# Side-chain replacements in a nanobody against SkfE

A phenylalanine, sharing a helix with a tryptophan, a tyrosine and several acidic residues, marks the site considered here on the SkfA peptide export ATP-binding protein SkfE from Corynebacterium.

Target sequence: MRPKFKENVTLNVNCTYGHGEPLGSLRYQFHPGTMYALTGPNGSGKSTLLATIAGELAPLDGEVLYDATPTSTGTTGVSLIAESVFFPDLTVGEHLDLLKLRRENIVEPWALSNILNAPLWALSSGQRQRAYLGMQLGAHAEVLLIDEPERHLDSDWTDFLIEHLRYLGEQGVCVLVATHSPRVMEGCDEVLRLGEE

Starting nanobody (VHH) sequence: EVQLVESGGGVVQPGGSLRLSCAASGFIFRHYLLYWYRQAAGIERELIASISPINNTEYVDSVKGRFTISRDNSENTMYLQMNSLRAEDTGLYYCTAVGAFPNANDGDPPEYWGQGTLVTVSS

Predicted starting complex, target first:
Amino acid sequence: MRPKFKENVTLNVNCTYGHGEPLGSLRYQFHPGTMYALTGPNGSGKSTLLATIAGELAPLDGEVLYDATPTSTGTTGVSLIAESVFFPDLTVGEHLDLLKLRRENIVEPWALSNILNAPLWALSSGQRQRAYLGMQLGAHAEVLLIDEPERHLDSDWTDFLIEHLRYLGEQGVCVLVATHSPRVMEGCDEVLRLGEE
Amino acid sequence: EVQLVESGGGVVQPGGSLRLSCAASGFIFRHYLLYWYRQAAGIERELIASISPINNTEYVDSVKGRFTISRDNSENTMYLQMNSLRAEDTGLYYCTAVGAFPNANDGDPPEYWGQGTLVTVSS
């Protein structure tokens, strides 16, 4: 039996986020085992907010705390899924090895067997997205932040993604998904609309 | 309690057809990869077909074109349609379910096996 994540530990966001100029503010408490959609028009700062929550970007004002600890310390259980951590010239298989991931747990569920020896630059956008998700959704995190994960996926793969995220929630993970997709929003427990007053 | 129960095995002549079923309970069926294995007398089990939660399928070369794996998530049942049966297809056929969602800090995903159903191809 895997230990559940810390019960009643919350992600407390009370910040203004942006790049020099404010894009928005959020005051909200996110709970374990719950899947949240973050939605809003382009320019509402969804990606900037996720980077700020992850501690990768400093808030313009306020703070982000997980278990009473600023996420900026880099020692929290908060993980942001990002494409920028991958090397286009390495193959899918080389990435699995580099990240020390169990191939048997990822390759078949995400249909990667025929592209293991292809470098990421040689993949279609849909193939690349499946590889990114397969490599990152199994990561151990107490809070998982993900930006538009449905990008480049057809409806069947989008449904698979939603079921995977819901499974993570059932395991106690707090999931924040920045999305424009009504289908993804319908799969979440709560929807937060950024840029609306 | 997890259960996988195979059925549909029997005796059939070469060139005939059989449809195997695997009824599942005790777990969330749509979250699992599903497999058919077979075991002939005196040899190890071999994987023959697989199907993902979204119906991606793979087959071993010896059954490709003759066998079709399918699943009905609403009925919690997987099937194997076996056509053009040959003597070398004789064996005990097992269904298997393996959790489809990776976890980086766990070992192996949950894995469940049925008891098997016997297929005999003889003239």
């Amino acid at each position: 039996m895997r230990p559940k994540f810390k019960e009643n530990v919350t992600l407390n966001v009370n910040c203004t986020y942006g790049h020099g100029e404010p894009l928005g503010s959020l005051r909200y408490q996110f709970h374990p085992g719950t899947m949240y959609a973050l939605t809003g028009p382009n320019g509402s700062g969804k990606s900037t907010l996720l980077a700020t929550i992850a501690g990768e970007l400093a808030p313009l004002d306020g703070e982000v705390l997980y278990d009473a600890t600023p996420t900026s310390t880099g020692t929290t259980g908060v993980s942001l899924i990002a494409e920028s951590v991958f090397f286009p010239d390495l193959t899918v298989g080389e990435h699995l090895d580099l990240l020390k991931l169990r191939r048997e747990n990822i390759v078949e569920p995400w249909a990667l067997s025929n592209i293991l020896n292809a470098p990421l630059w040689a993949l279609s956008s849909g193939q690349r997205q499946r590889a990114y998700l397969g490599m990152q959704l199994g990561a151990h995190a107490e809070v998982l932040l993900i930006d538009e994960p449905e990008r480049h996926l057809d409806s069947d793969w989008t449904d698979f993604l939603i079921e995977h995220l819901r499974y993570l929630g059932e395991q106690g993970v707090c999931v924040l998904v920045a999305t424009h997709s009504p289908r993804v929003m319908e799969g979440c427990d709560e929807v937060l609309r950024l840029g609306e007053e | 309690e997890v259960q996988l129960v195979e059925s549909g095995g029997g005796v059939v002549q070469p060139g005939g057809s059989l449809r195997l079923s695997c009824a599942a309970s005790g777990f969330i069926f749509r979250h699992y990869l599903l497999y058919w294995y077979r075991q002939a007398a005196g040899i190890e089990r071999e994987l023959i077909a697989s199907i993902s939660p979204i119906n991606n399928t793979e087959y071993v070369d010896s059954v490709k074109g003759r066998f079709t794996i399918s699943r009905d998530n609403s009925e919690n049942t997987m099937y194997l349609q076996m056509n053009s049966l040959r003597a070398e297809d004789t064996g005990l056929y097992y269904c298997t379910a393996v959790g489809a969602f990776p976890n980086a800090n766990d070992g192996d995903p949950p894995e469940y096996w049925g008891q098997g159903t016997l297929v005999t191809v003889s003239s």

Numbering runs sequentially along each chain, not by an antibody scheme. In the starting model, CDR2 and CDR3 meet at that phenylalanine, target Phe160, while CDR1 reaches target Glu108 and Glu163. All structures and binding effects are computed, so they are plausible estimates rather than measurements. Each design makes replacements in the baseline, the best nanobody up to that point.

## Design 1: Asp108→Glu

Asp108→Glu in CDR3 is predicted to be tolerated, without gain, so the baseline stands. The aspartate forms a salt bridge with target Arg102, close to the like charge of target Glu104. The longer glutamate only grazes Arg102, but new contacts elsewhere, including a hydrogen bond from the binder's Gly107 backbone to target Asn105, may compensate.

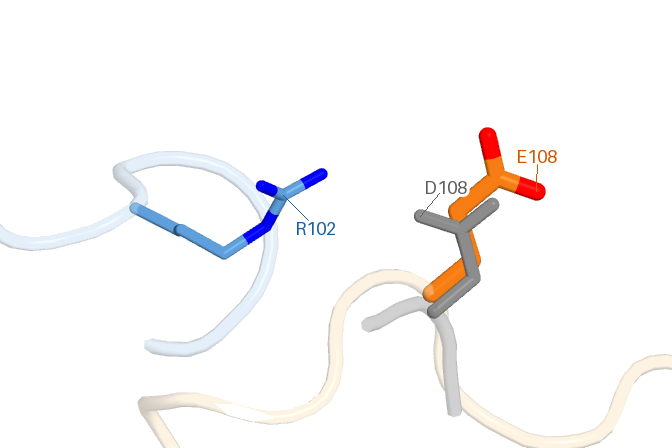
Asp108→Glu beside target Arg102, with the old side chain in gray, the new one in orange and the target in blue. Each close-up shows one of several predicted models, with close polar atoms joined by dashes; some don't hold up in repeat predictions, and the text doesn't count them.

## Design 2: Asp106→Thr

With Asp106→Thr in CDR3, predicted affinity is essentially unchanged, and the replacement is not kept. The aspartate rests against target Arg2, whereas threonine finds no lasting partner, which suggests that this contact contributes little.

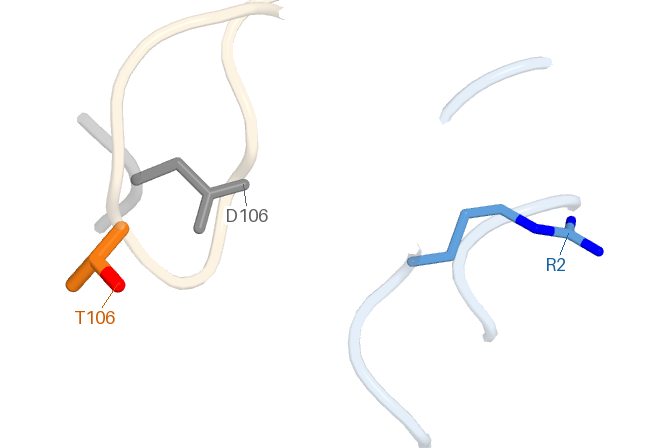
Asp106→Thr near target Arg2.

## Design 3: Phe101→Asn

Phe101→Asn in CDR3 makes predicted binding far weaker. The baseline's phenyl ring lies against target Phe160, Glu163, His164 and Tyr167, along one face of the helix. With the smaller, polar asparagine, the nanobody cannot be placed reliably, plausibly because that broad packing is lost.

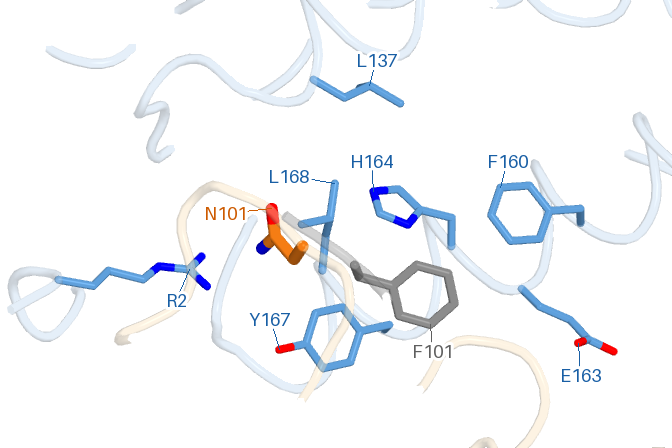
Phe101→Asn among target residues including Phe160, Glu163, His164 and Tyr167.

## Design 4: Ser50→Arg + Ala100→Ser

Ser50→Arg + Ala100→Ser is predicted to be severely damaging. In the baseline, CDR2 Ser50 hydrogen-bonds to target Glu108, and CDR3 Ala100 brushes target Pro109. The variant has no dependable docked structure. Arginine may be too bulky despite its complementary charge, but the two replacements cannot be judged separately.

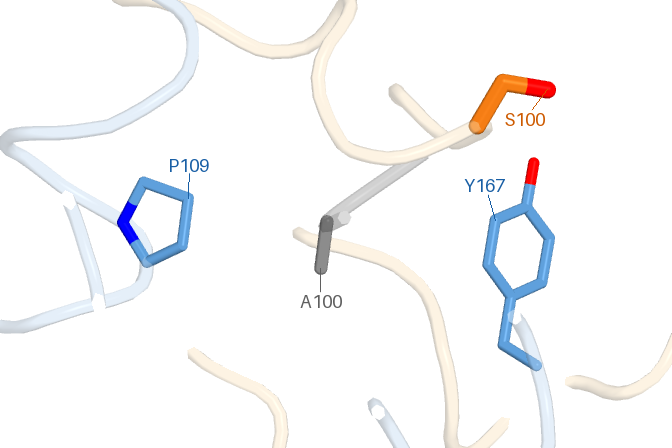
Ala100→Ser near target Pro109 and Tyr167, with the variant laid onto the baseline's pose.

## Design 5: His31→Arg

Predicted affinity rises sharply with His31→Arg in CDR1, and this design becomes the baseline. Histidine offers a hydrogen bond to target Glu163. Arginine forms salt bridges with target Glu163 and Glu170 and lies along Tyr167, so its reach and positive charge appear well matched to this acidic stretch. Elsewhere, binder Ala100 gains contact with target Phe160, while binder Pro102 loses its packing against target Asn105 and binder Ala104 its backbone hydrogen bond to target Gly138.

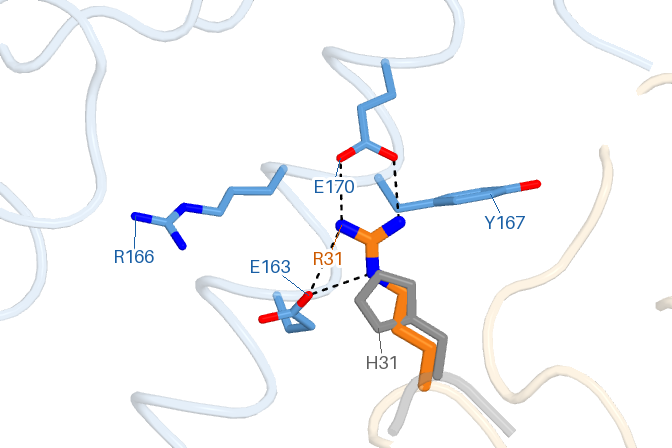
His31→Arg with target Glu163, Arg166, Tyr167 and Glu170.

## Design 6: Phe101→Leu + Asn103→Ser

The modelled interaction gets much weaker with Phe101→Leu + Asn103→Ser in CDR3. Leucine still meets target Phe160, His164 and Tyr167 but no longer Glu163, and binder position 103 only skims Tyr167 with either residue. Loss of the ring is the likelier cause, although this pair does not isolate it.

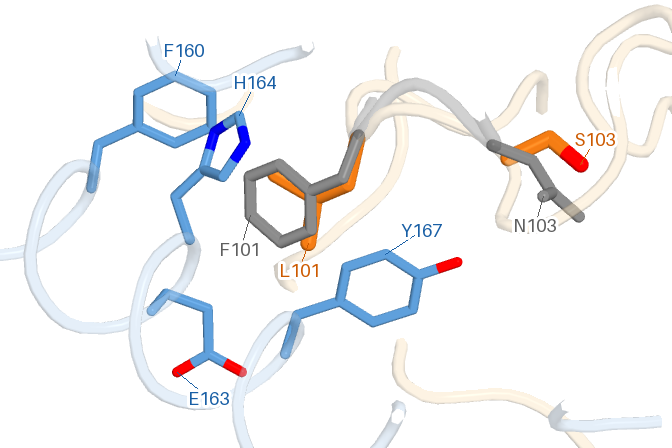
Phe101→Leu + Asn103→Ser with target Phe160, Glu163, His164 and Tyr167.

## Design 7: Phe101→Leu

Phe101→Leu alone also leaves predicted binding far weaker. The ring's contacts with the target helix give way to an uncertain placement of the whole nanobody. Hydrophobicity therefore seems insufficient here, perhaps because a branched side chain cannot reproduce a flat aromatic face.

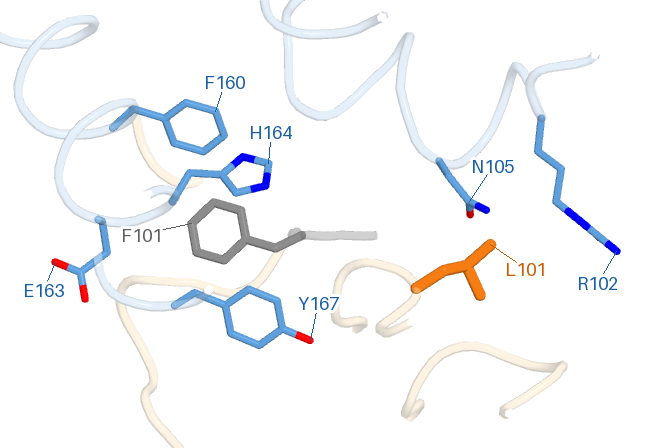
Phe101→Leu laid onto the baseline's pose, near target Phe160, Glu163, His164 and Tyr167.

## Design 8: Leu33→Tyr

Predicted affinity falls steeply with Leu33→Tyr in CDR1. Leucine fits against the target loop at Glu108 and Pro109. The tyrosine variant yields no trustworthy complex, so crowding of this loop by the longer, rigid side chain is only an inference.

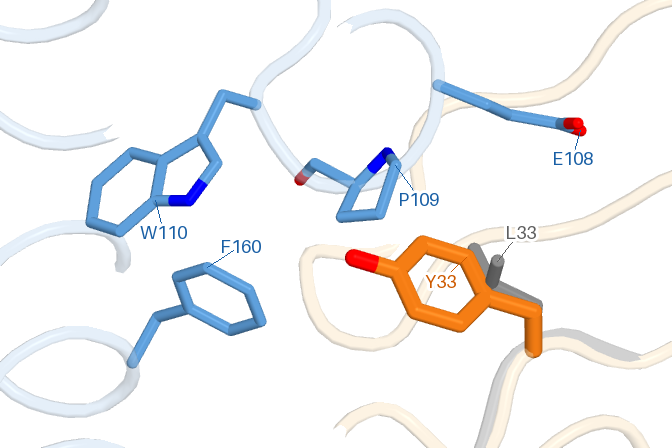
Leu33→Tyr laid onto the baseline's pose, with target Glu108, Pro109, Trp110 and Phe160.

## Design 9: Ile54→Tyr

Ile54→Tyr in CDR2 is predicted to be damaging. Isoleucine sits against target Asp156, Trp157 and Phe160. Tyrosine keeps these partners, reaches target Pro109 and Ala111, and hydrogen-bonds to the target backbone at Glu108 and Pro109. Some CDR3 contacts also return. The contacts do not explain the result, and a busier interface need not be a better one.

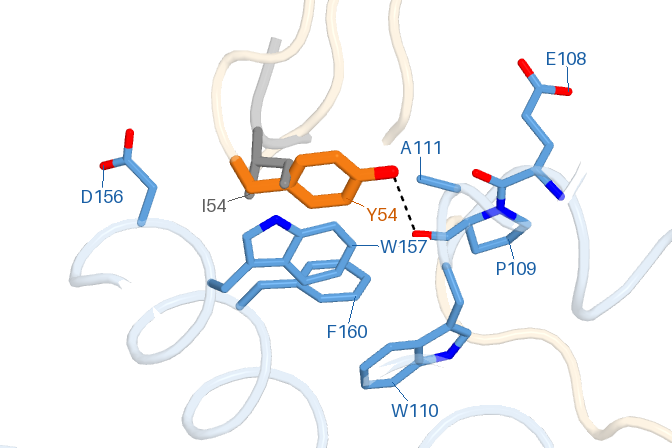
Ile54→Tyr with target residues including Glu108, Pro109, Trp157 and Phe160.

## Design 10: Ile28→Ala + Ala100→Tyr

With Ile28→Ala + Ala100→Tyr, the modelled interaction gets far weaker. In the baseline, CDR1 Ile28 has only glancing contact with target Glu163, while CDR3 Ala100 nestles against target Phe160. The variant settles into no convincing arrangement. Tyrosine may not fit, or removing isoleucine may unsettle CDR1, and neither replacement is tested alone.

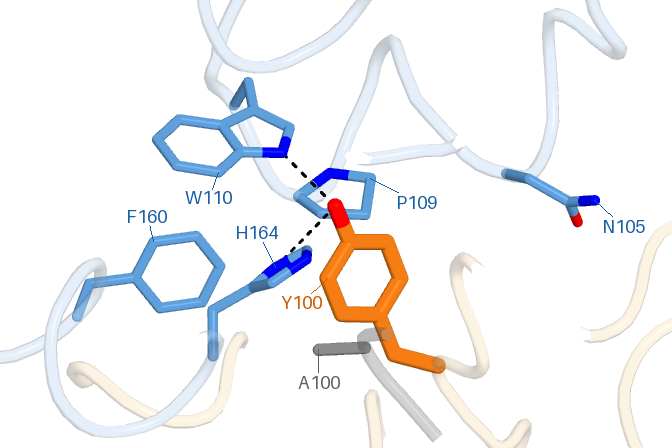
Ala100→Tyr with target Asn105, Pro109, Trp110, Phe160 and His164.

## Design 11: Phe101→Gly

Phe101→Gly is predicted to be highly damaging. Glycine removes the entire side chain that spans the target helix from Phe160 to Tyr167, and the binding mode becomes uncertain. Added flexibility in CDR3 may compound the lost packing.

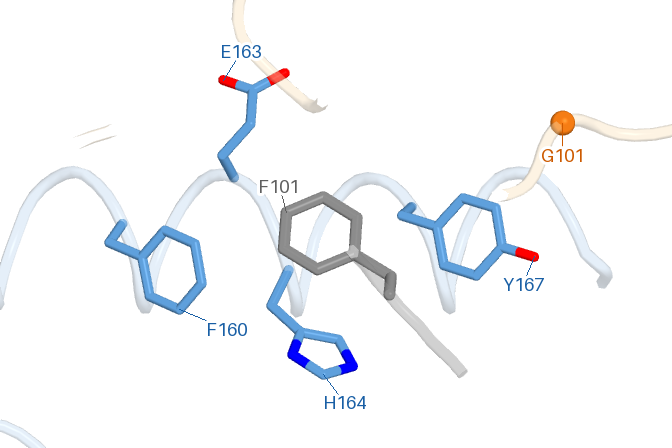
Phe101→Gly laid onto the baseline's pose, with target Phe160, Glu163, His164 and Tyr167.

## Design 12: Arg31→Tyr

Predicted binding is much weaker after Arg31→Tyr in CDR1. Tyrosine covers target Glu163, Tyr167 and Glu170 but, being neutral, forms neither of arginine's salt bridges. This points to charge, beyond bulk, as the useful property, and the baseline keeps Arg31.

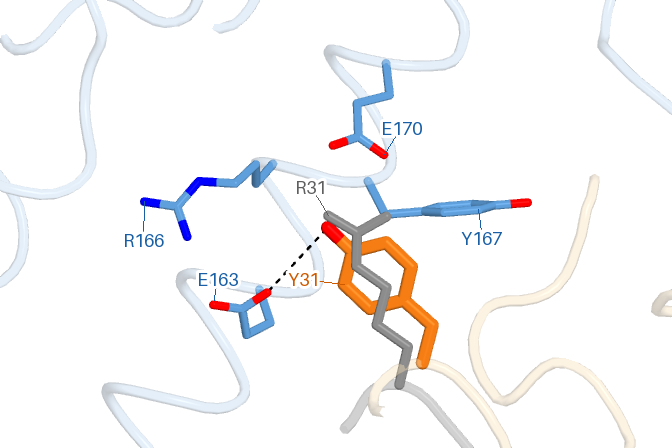
Arg31→Tyr with target Glu163, Arg166, Tyr167 and Glu170.

## Design 13: Pro109→Arg

Pro109→Arg in the binder's CDR3 is predicted to be advantageous and joins Arg31 in the baseline. The proline hardly reaches target Asn105. Arginine lies against target Asn105 and Pro109, hydrogen-bonds to the backbone of target Glu104 and forms a salt bridge with target Glu108. A long, positive hydrogen-bond donor seems to suit this acidic segment. The binder's Gly107 backbone also gains a hydrogen bond to target Arg102, although binder Ile54 loses contact with target Phe160.

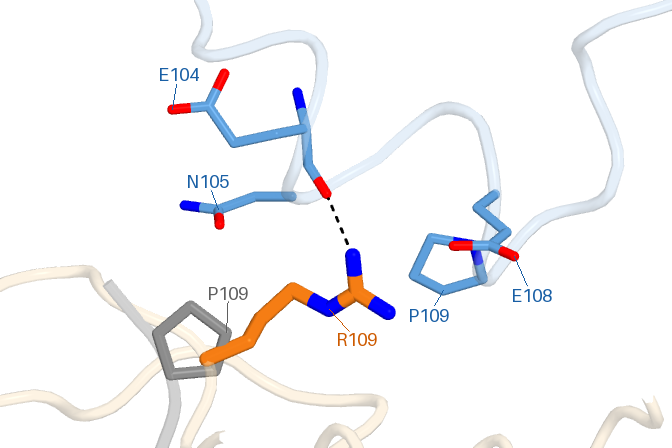
Binder Pro109→Arg with target Glu104, Asn105, Glu108 and Pro109.

## Design 14: Phe101→Gln

Predicted affinity falls with Phe101→Gln. Glutamine hydrogen-bonds to target His164 and stays against Tyr167, but gives up the ring's contacts with target Phe160 and Glu163. The hydrogen bond may explain why the penalty is milder than for asparagine, leucine or glycine, though the baseline also differs.

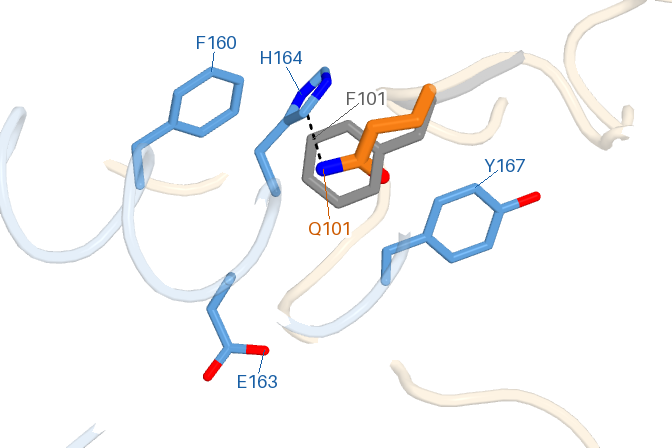
Phe101→Gln with target Phe160, Glu163, His164 and Tyr167.

## Design 15: Asn56→Ile + Ala104→Pro

The modelled interaction gets stronger with Asn56→Ile + Ala104→Pro, and both enter the baseline. In CDR2, Asn56 only skirts target Ala111 and Trp157, whereas isoleucine rests on the tryptophan. In CDR3, Ala104 contacts target Gln171, and proline adds target Phe5, Leu168 and Val173, plus a backbone hydrogen bond to target Arg2. Binder Ile54 regains target Phe160, while binder Arg109 leaves target Pro109. Both replacements plausibly bury more nonpolar surface, but neither can be credited alone.

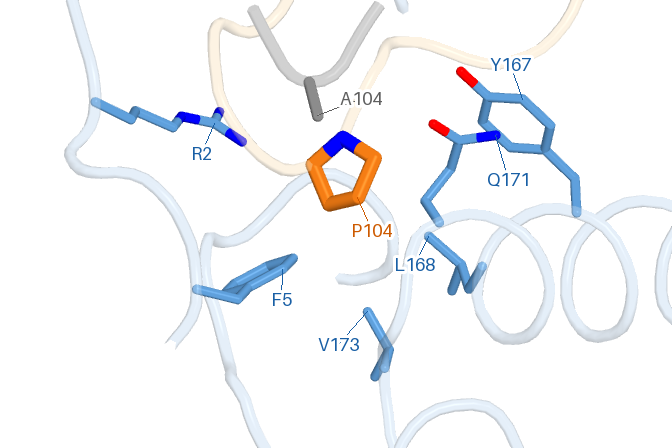
Ala104→Pro with target Arg2, Phe5, Tyr167, Leu168, Gln171 and Val173.

## Design 16: Arg31→Tyr

On this baseline, Arg31→Tyr again makes predicted binding far weaker. Tyrosine now hydrogen-bonds to target Glu170 and removes a positive charge from beside target Arg166. Neither change appears to repay the lost salt bridges with target Glu163 and Glu170. Binder Arg30 and Ala100 also lose packing against the helix.

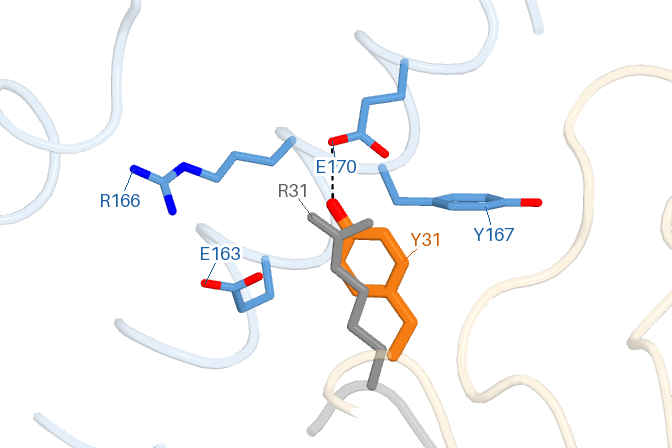
Arg31→Tyr beside target Glu163, Arg166, Tyr167 and Glu170.

## His31→Arg + Asn56→Ile + Ala104→Pro + Pro109→Arg

Design 15, which carries these four replacements, is the best overall. Its interface is modelled with confidence, and its predicted binding is far stronger than that of the starting nanobody.

Final sequence: EVQLVESGGGVVQPGGSLRLSCAASGFIFRRYLLYWYRQAAGIERELIASISPINITEYVDSVKGRFTISRDNSENTMYLQMNSLRAEDTGLYYCTAVGAFPNPNDGDRPEYWGQGTLVTVSS

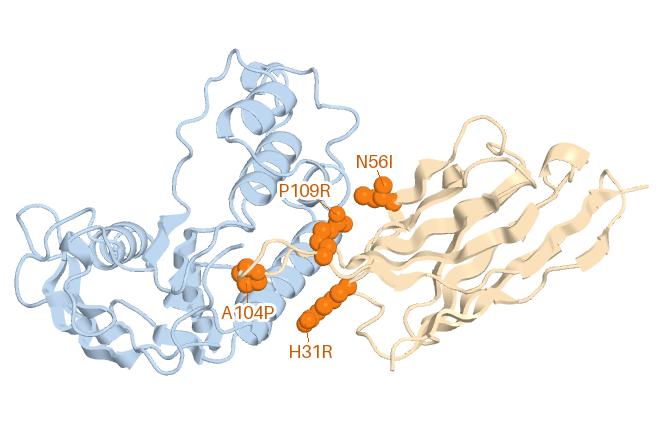
The final complex, with the target in pale blue, the binder in pale orange and the side chains that differ from the start as orange spheres.

## What the predictions favor at this site

The predictions favor an aromatic ring and a long positive side chain against the target helix from Phe160 to Glu170. Binder Phe101 supplies the ring and outperforms leucine, glutamine, asparagine and glycine. Binder Arg31 bridges target Glu163 and Glu170, a role that neither histidine nor tyrosine fills.

Around this core, arginine is favored at binder position 109. In the final model it holds target Asn105 and the backbone of target Glu104, though its earlier salt bridge is no longer evident. Nonpolar Ile56 and Pro104 in the binder are favored as a pair, facing target Trp157 and the target patch of Phe5, Leu168 and Val173, respectively.

The predictions argue against tyrosine in place of binder Leu33 or Ile54. They also suggest keeping binder positions 50 and 100 small, although that evidence comes only from paired replacements. Threonine at binder position 106 and glutamate at 108 are tolerated but bring no predicted benefit.